Mutations at the interface of a nanobody designed against a BolA family protein

The target was a BolA family transcriptional regulator from Betaproteobacteria. Its site was a mostly helical surface, with small and aliphatic side chains bordered by charged residues. All structures and binding effects described here came from computation rather than experiment.

Target sequence: MEIEVILRQRLVDCLNPTELSIVNESHLHAGHVGAAGGAQHFAIRIVSPQFAGIKRMAQHRLVYAAVADLIPHPIHALRIDAKTP

Starting nanobody sequence: QVQLQESGGGLVQAGGSLRLSCVASGRIDDEIIMVWFRQAPGKERKFVAAIFGDVVNYAESVKGRFTISRDNAKNTVHLQMNSLKPEDTAVYYCHSLNMEEGWSYWGKGTQVTVSS

The two are predicted to dock like this:
Amino acid sequence: MEIEVILRQRLVDCLNPTELSIVNESHLHAGHVGAAGGAQHFAIRIVSPQFAGIKRMAQHRLVYAAVADLIPHPIHALRIDAKTP
Amino acid sequence: QVQLQESGGGLVQAGGSLRLSCVASGRIDDEIIMVWFRQAPGKERKFVAAIFGDVVNYAESVKGRFTISRDNAKNTVHLQMNSLKPEDTAVYYCHSLNMEEGWSYWGKGTQVTVSS
Repeated sequence: MEIEVILRQRLVDCLNPTELSIVNESHLHAGHVGAAGGAQHFAIRIVSPQFAGIKRMAQHRLVYAAVADLIPHPIHALRIDAKTP
Repeated sequence: QVQLQESGGGLVQAGGSLRLSCVASGRIDDEIIMVWFRQAPGKERKFVAAIFGDVVNYAESVKGRFTISRDNAKNTVHLQMNSLKPEDTAVYYCHSLNMEEGWSYWGKGTQVTVSS
């Protein structure tokens, strides 16, 4: 199962988003030290009611918490755009 | 380096309760994300609950039945599991993630078995 599929399933299950976009940006980091060994980079745009009432840094941490077992391998980094509905 | 040790698992009948604990060898500050995952035999690992600072989050399947909490004085995270169902049967793992430093650690897991 591809990491993007797992990532999507986790975010849906954990954060019940109303909008979710996942883009694999690993190719933009080819040749960077962090990309060595096949570590992957994803951009996530996510709109979730669970972000309401908490600060942006906490919203980002909620996304990371959902996939914490996949950090730093196979997911090296996430670029997160988190919004409330 | 942080070491994590889970405890509190066991065999319980459906409808029962268990309280899991995860003791960390190092300080678990508000910046550290503490997560419970679970994995049943032959299944993908699943998110259960997370806590960092005052923020908690739960998988939909456990909302209203499980409560995650933290005791910073004892470097311990708890998972209170009520109204247990056979589908909650799994090895439960404690996991810590430091996003700023880029490291993470696993506990060894504790078995929870819910009989019908």

Residues were numbered sequentially along each chain, not by an antibody scheme. In the starting model, the nanobody's Ile33, Phe52, Val55 and Met99 covered the target helix from Ala58 to Ala65. Its framework residues Phe37, Arg45 and Trp106 surrounded target Asp69, with Arg45 forming a salt bridge. Each variant was made from and compared with the working design, the best sequence up to that point.

The variant carrying V55W and L97H came out behind in the prediction. The nanobody adopted a different pose: position 55 moved from target Leu62 to Arg61, and position 97 left target Tyr64, Ala68 and Ile71 for Ala77 and Leu78. A hydrogen bond to the Leu78 backbone apparently did not compensate, and neither mutation was kept.

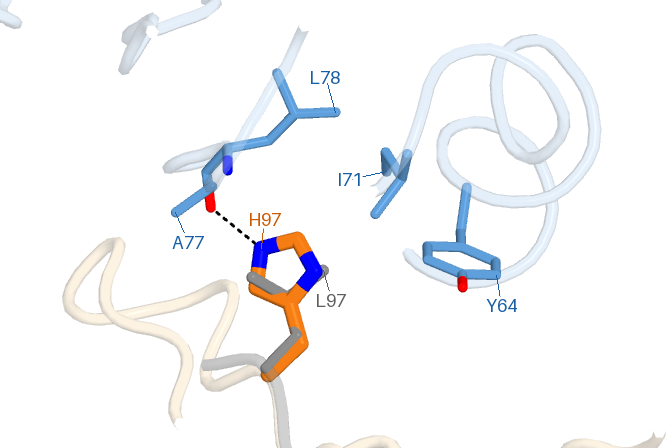
L97H, with the old binder laid onto the new pose, the old side chain gray, the new one orange, and target Tyr64, Ile71, Ala77 and Leu78 blue. In every panel, a dashed line is a polar contact in that particular model; a bond that most other predictions lack is treated as absent in the text.

The N57L variant was expected to be a much stronger binder and became the working design. In CDR2, Asn57 had touched target Leu62 and hydrogen-bonded to the Cys14 backbone. Leucine gave up that bond but lay against Cys14, Leu15 and Leu62 together. This hydrophobic patch probably suited a nonpolar side chain better than an amide, enough to outweigh the additional loss of a hydrogen bond between binder Arg45 and target Arg10.

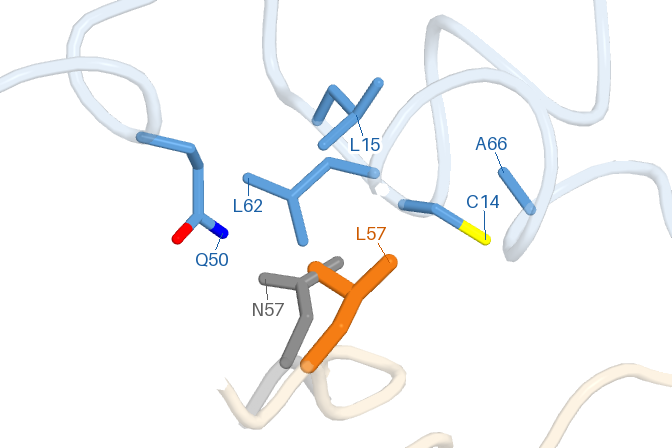
N57L beside target Cys14, Leu15 and Leu62.

S104N came out level in the prediction and was not retained. Serine and asparagine at this CDR3 position both hydrogen-bonded to the backbone of target Ile71, so one small polar residue stood in for another.

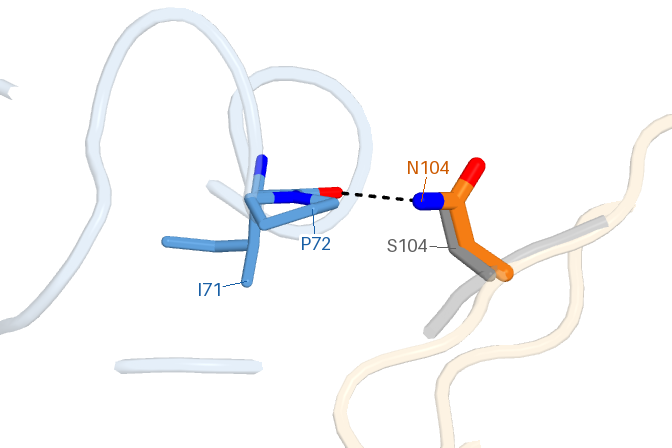
S104N beside target Ile71 and Pro72.

F52Y left predicted binding about the same and was not adopted. The CDR2 ring still rested on target Ala58 and Arg61, although it lost Leu62, and binder Ser104 lost its hydrogen bond. The added hydroxyl brought no evident benefit.

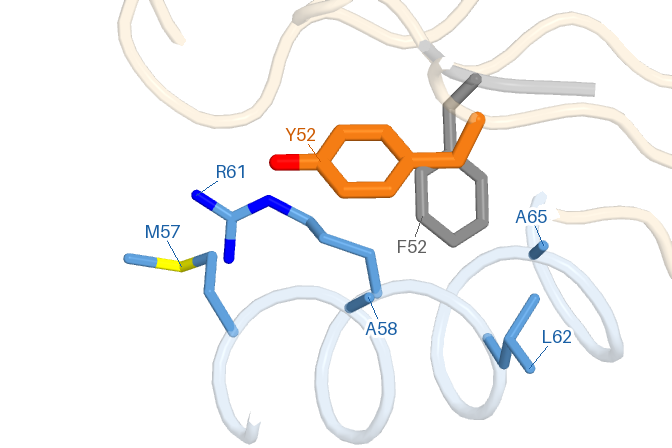
F52Y beside target Ala58, Arg61 and Leu62.

F52Y combined with M99L came out ahead in the prediction, and both were carried forward. In CDR3, Leu99 touched target Arg61 and Tyr64 just as methionine had, while binder Phe47 gained contact with target Ala65 and binder Val55 with target Ile54. Since F52Y alone had been neutral, the gain probably came from the less flexible leucine, by itself or together with the tyrosine.

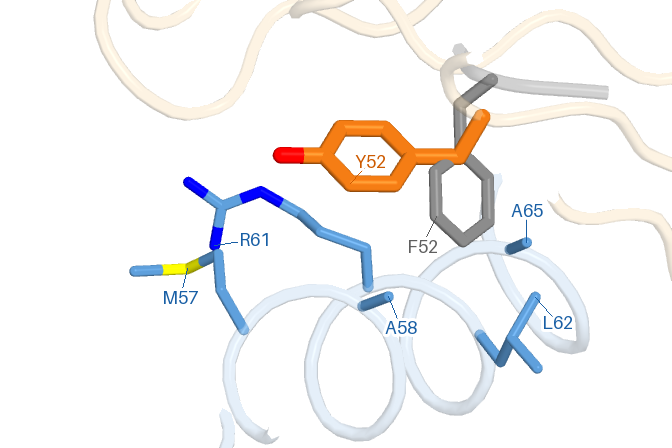
F52Y in the paired variant, with target Met57, Ala58, Arg61 and Leu62.

With I33L and Y52I, the nanobody was expected to be a much weaker binder. Position 33 in CDR1 exchanged target Arg61 for Tyr64, and Ile52 kept target Arg61 but lost Ala58. Removing the broad ring may have left the helix poorly covered, though the two effects could not be separated.

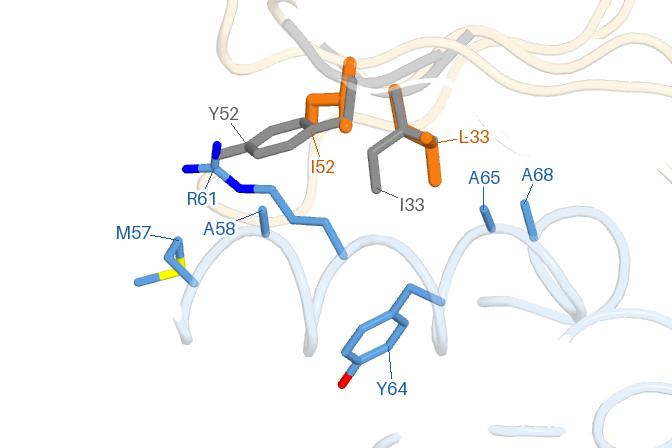
I33L and Y52I beside target Ala58, Arg61, Tyr64 and Ala65.

L99Y came out behind in the prediction. Tyrosine met the same target residues as leucine, Arg61 and Tyr64, so the contacts did not explain the loss. The position may prefer an aliphatic chain to a bulky ring.

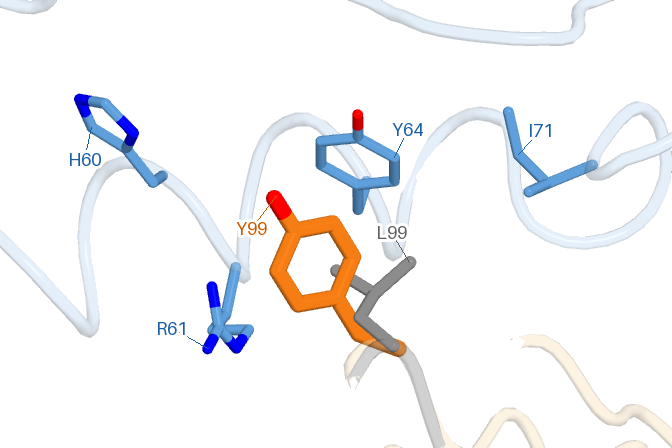
L99Y beside target Arg61 and Tyr64.

V35R with Y52F fell far behind in the prediction, and the nanobody could not be placed reliably on the target. Phenylalanine had already been tolerated at position 52, making arginine the likelier cause. Binder Val35 had only grazed target Ala65 and Ala68, where a long, charged side chain may have found little room.

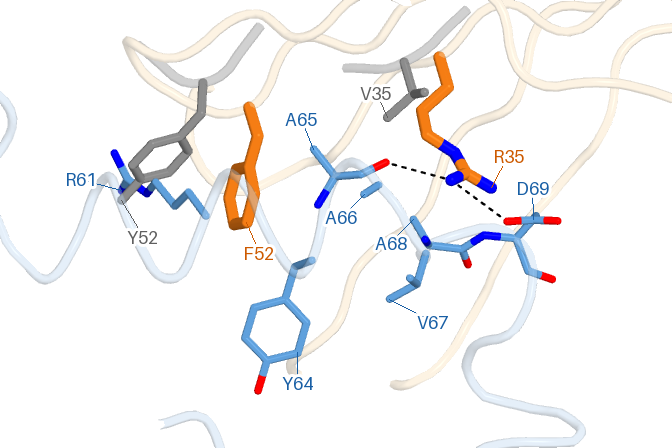
V35R and Y52F with target Arg61, Ala65, Ala68 and Asp69.

Y58E made no appreciable difference to predicted binding and was not kept. Binder Tyr58 had only brushed target Cys14 and Gln50, and glutamate was similarly peripheral near Cys14, which probably explained why a charge was tolerated.

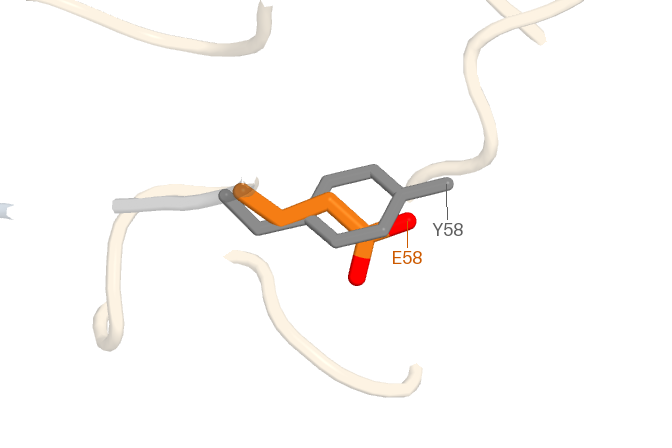
Y58E, with no target residue close enough to be drawn.

The variant with I33V and Y52R was expected to be a far weaker binder, and no dependable pose emerged. Both original residues had leaned on target Arg61. Shortening one and giving the other a positive charge plausibly reduced packing while adding repulsion.

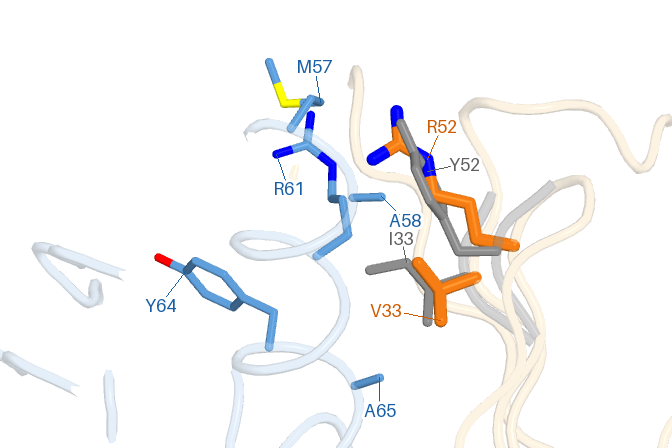
Y52R and I33V, laid onto the earlier design's pose, with target Ala58, Arg61 and Ala65.

L57M with H95F came out even in the prediction, leaving the working design unchanged. The binder's methionine kept the hydrophobic patch and extended to target Ala65 and Ala66. Its Phe95 stayed against target Ala68 but could not make histidine's hydrogen bond to that backbone. Both mutations may have been neutral, or a gain may have offset a loss.

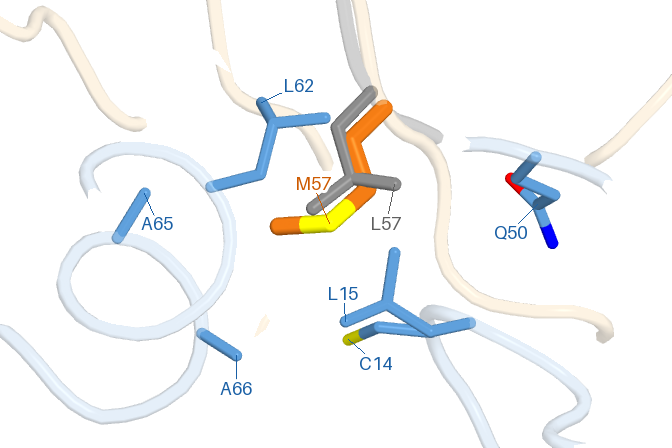
L57M beside target Cys14, Leu15, Leu62, Ala65 and Ala66.

V55T with L99I was expected to bind about as well as the working design and was not adopted. Threonine, similar in shape to valine, kept target Ile54 and Leu62 and added Ala58. Isoleucine preserved the contacts with target Arg61 and Tyr64.

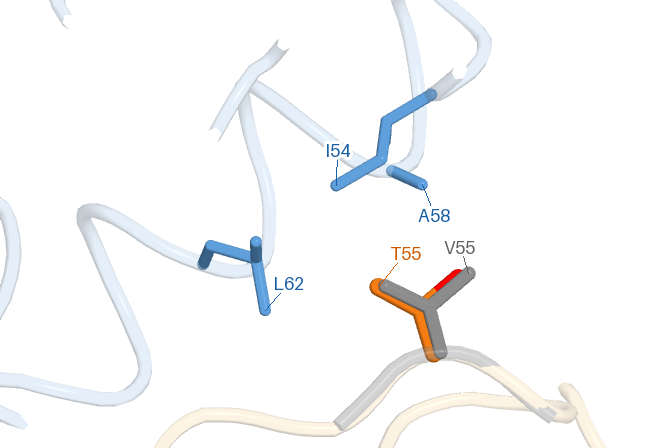
V55T beside target Ile54, Ala58 and Leu62.

The Y52W variant was expected to be a weaker binder. Tryptophan kept target Arg61 but shifted from Ala58 to Tyr64, and binder Phe37, Phe47 and Val55 lost their respective contacts with target Ala68, Ala65 and Ile54. Despite some gains elsewhere, the larger ring appeared to disturb the wider fit.

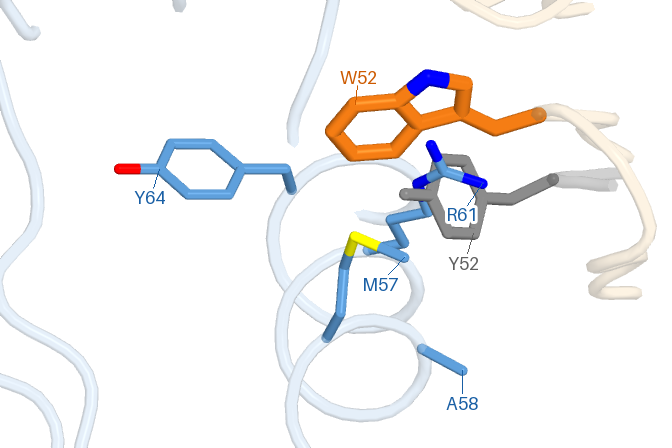
Y52W beside target Ala58, Arg61 and Tyr64.

L57Q with L97N came out far behind in the prediction. The pose changed, with binder Gln57 abandoning the hydrophobic patch for target Ala65, and binder Asn97 leaving target Ala68 and Ile71 for Ala77 and the Leu78 backbone. His97 had moved similarly, suggesting that a nonpolar residue there helped hold the pose.

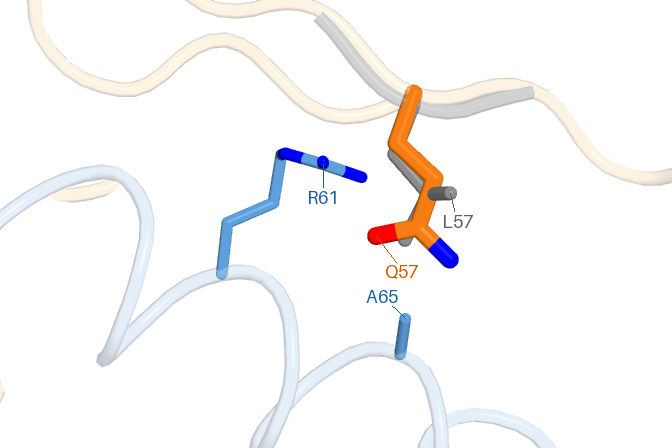
L57Q, with the old binder laid onto the new pose, near target Arg61 and Ala65.

Y52W combined with L97M was expected to give a much weaker binder. Tryptophan again traded target Ala58 for Tyr64, while methionine kept leucine's partners, target Ala68 and Ile71. Binder Ile33 also lost target Arg61. The deficit exceeded that of Y52W alone, suggesting that methionine was a poor substitute for leucine in this setting.

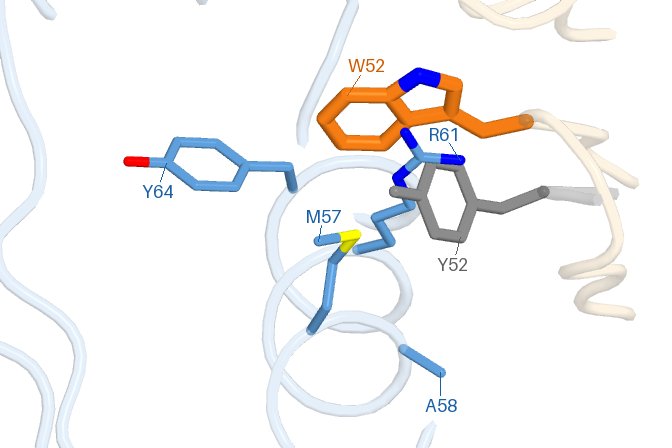
Y52W in the paired variant, with target Met57, Ala58, Arg61 and Tyr64.

I33Y came out far behind in the prediction. Tyrosine kept target Arg61 and Ala65 and added Tyr64, but framework residues Phe37, Arg45 and Phe47 lost packing against target Ala68, Asp69 and Ala65, respectively. A large ring here probably kept the framework from seating properly on the helix.

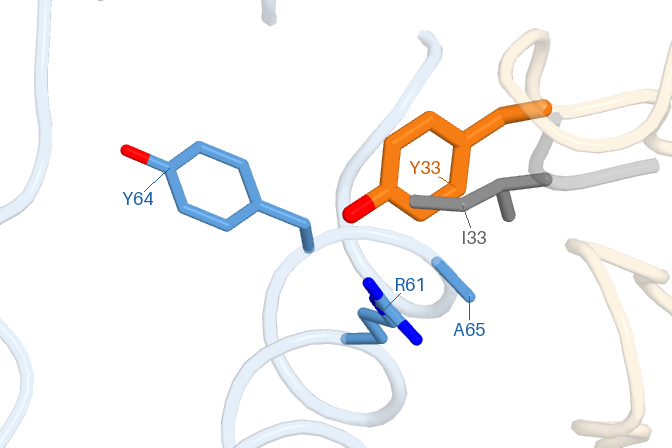
I33Y beside target Arg61, Tyr64 and Ala65.

With V55P and L57R, the nanobody was expected to be a far weaker binder, and its placement became uncertain. The original side chains had together covered target Cys14, Leu15, Ile54 and Leu62. Arginine would bring a charge onto that nonpolar surface, and proline may have distorted CDR2.

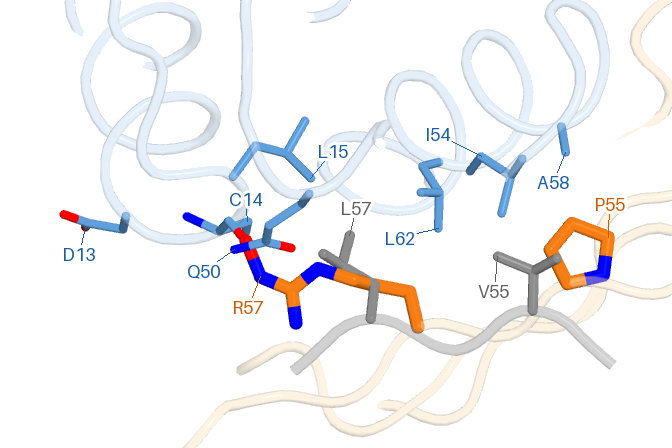
L57R and V55P with target Cys14, Leu15, Ile54 and Leu62.

E31Y with L57Y also fell far behind in the prediction. Binder Glu31 had been only marginally in touch with target Arg61, and its replacement found no consistent partner. Binder Tyr57 kept target Leu62 but left Cys14 and Leu15 for Ile54 and a hydrogen bond to the Ala58 backbone, suggesting that the ring did not fit where leucine had.

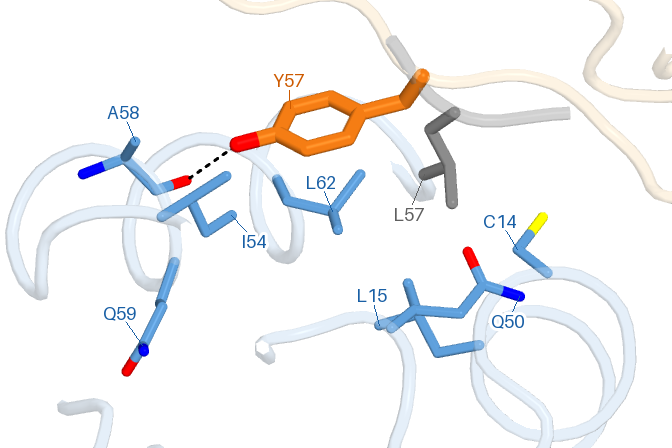
L57Y beside target Cys14, Leu15, Ile54, Ala58 and Leu62.

V56P with S104N came out ahead in the prediction, and both were retained. Binder Val56 had made no consistent contact, and proline only grazed target Leu62. Position 104 remained in light contact with target Ile71, now also brushing Pro72. Elsewhere, binder Tyr52 reached target Met57, binder Leu57 reached target Ala66, and binder Phe47 exchanged target Ala65 for Arg10. Proline may have stiffened CDR2 in a useful shape, but S104N had been neutral only in an earlier background, so the credit could not be assigned.

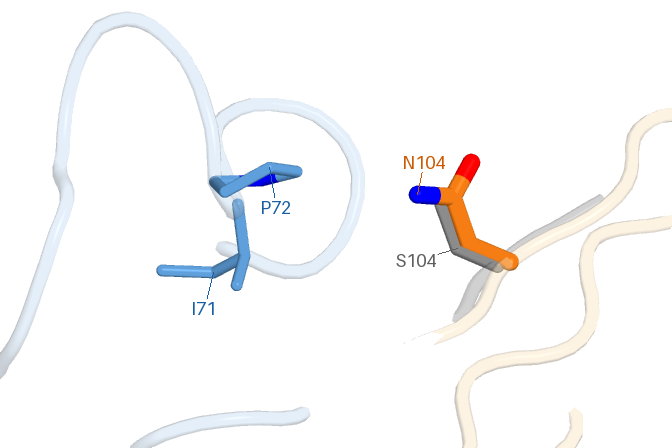
S104N in the paired variant, with target Ile71 and Pro72.

This variant was the best overall. It carried F52Y, V56P, N57L, M99L and S104N and was expected to be a much stronger binder than the starting nanobody. Its confidently modelled interface also included a salt bridge from binder Glu100 to target Arg61 and a backbone hydrogen bond between binder Glu60 and target Asp13.

Final nanobody sequence: QVQLQESGGGLVQAGGSLRLSCVASGRIDDEIIMVWFRQAPGKERKFVAAIYGDVPLYAESVKGRFTISRDNAKNTVHLQMNSLKPEDTAVYYCHSLNLEEGWNYWGKGTQVTVSS

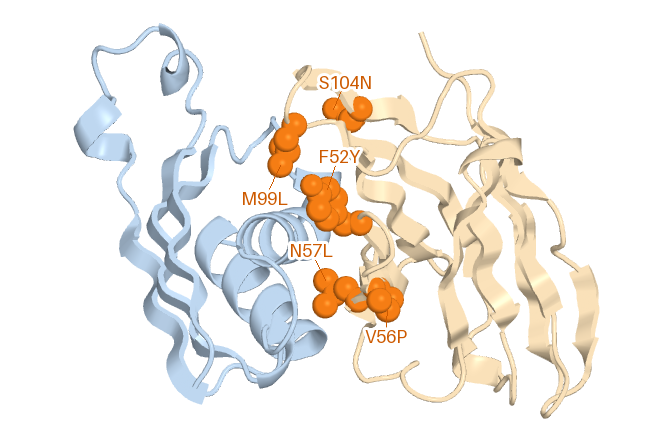
The final complex, with the target pale blue, the binder pale orange and the side chains that differ from the start as orange spheres.

For this target, the predictions favored nonpolar side chains of closely matched size. The clearest preference was for leucine at binder position 57, against target Cys14, Leu15 and Leu62, with methionine a possible alternative. Along the helix, they favored a binder with isoleucine at 33, tyrosine or phenylalanine at 52, leucine at 97 and a branched aliphatic residue at 99, supported by Phe37, Arg45 and Trp106 around target Asp69. Binder Pro56 and Asn104 helped as a pair. The predictions disfavored tyrosine at 33 or 99 and tryptophan at 52. On the less certain evidence of paired mutations, they also argued against arginine at 35, 52 or 57, glutamine or tyrosine at 57, and polar residues at 97.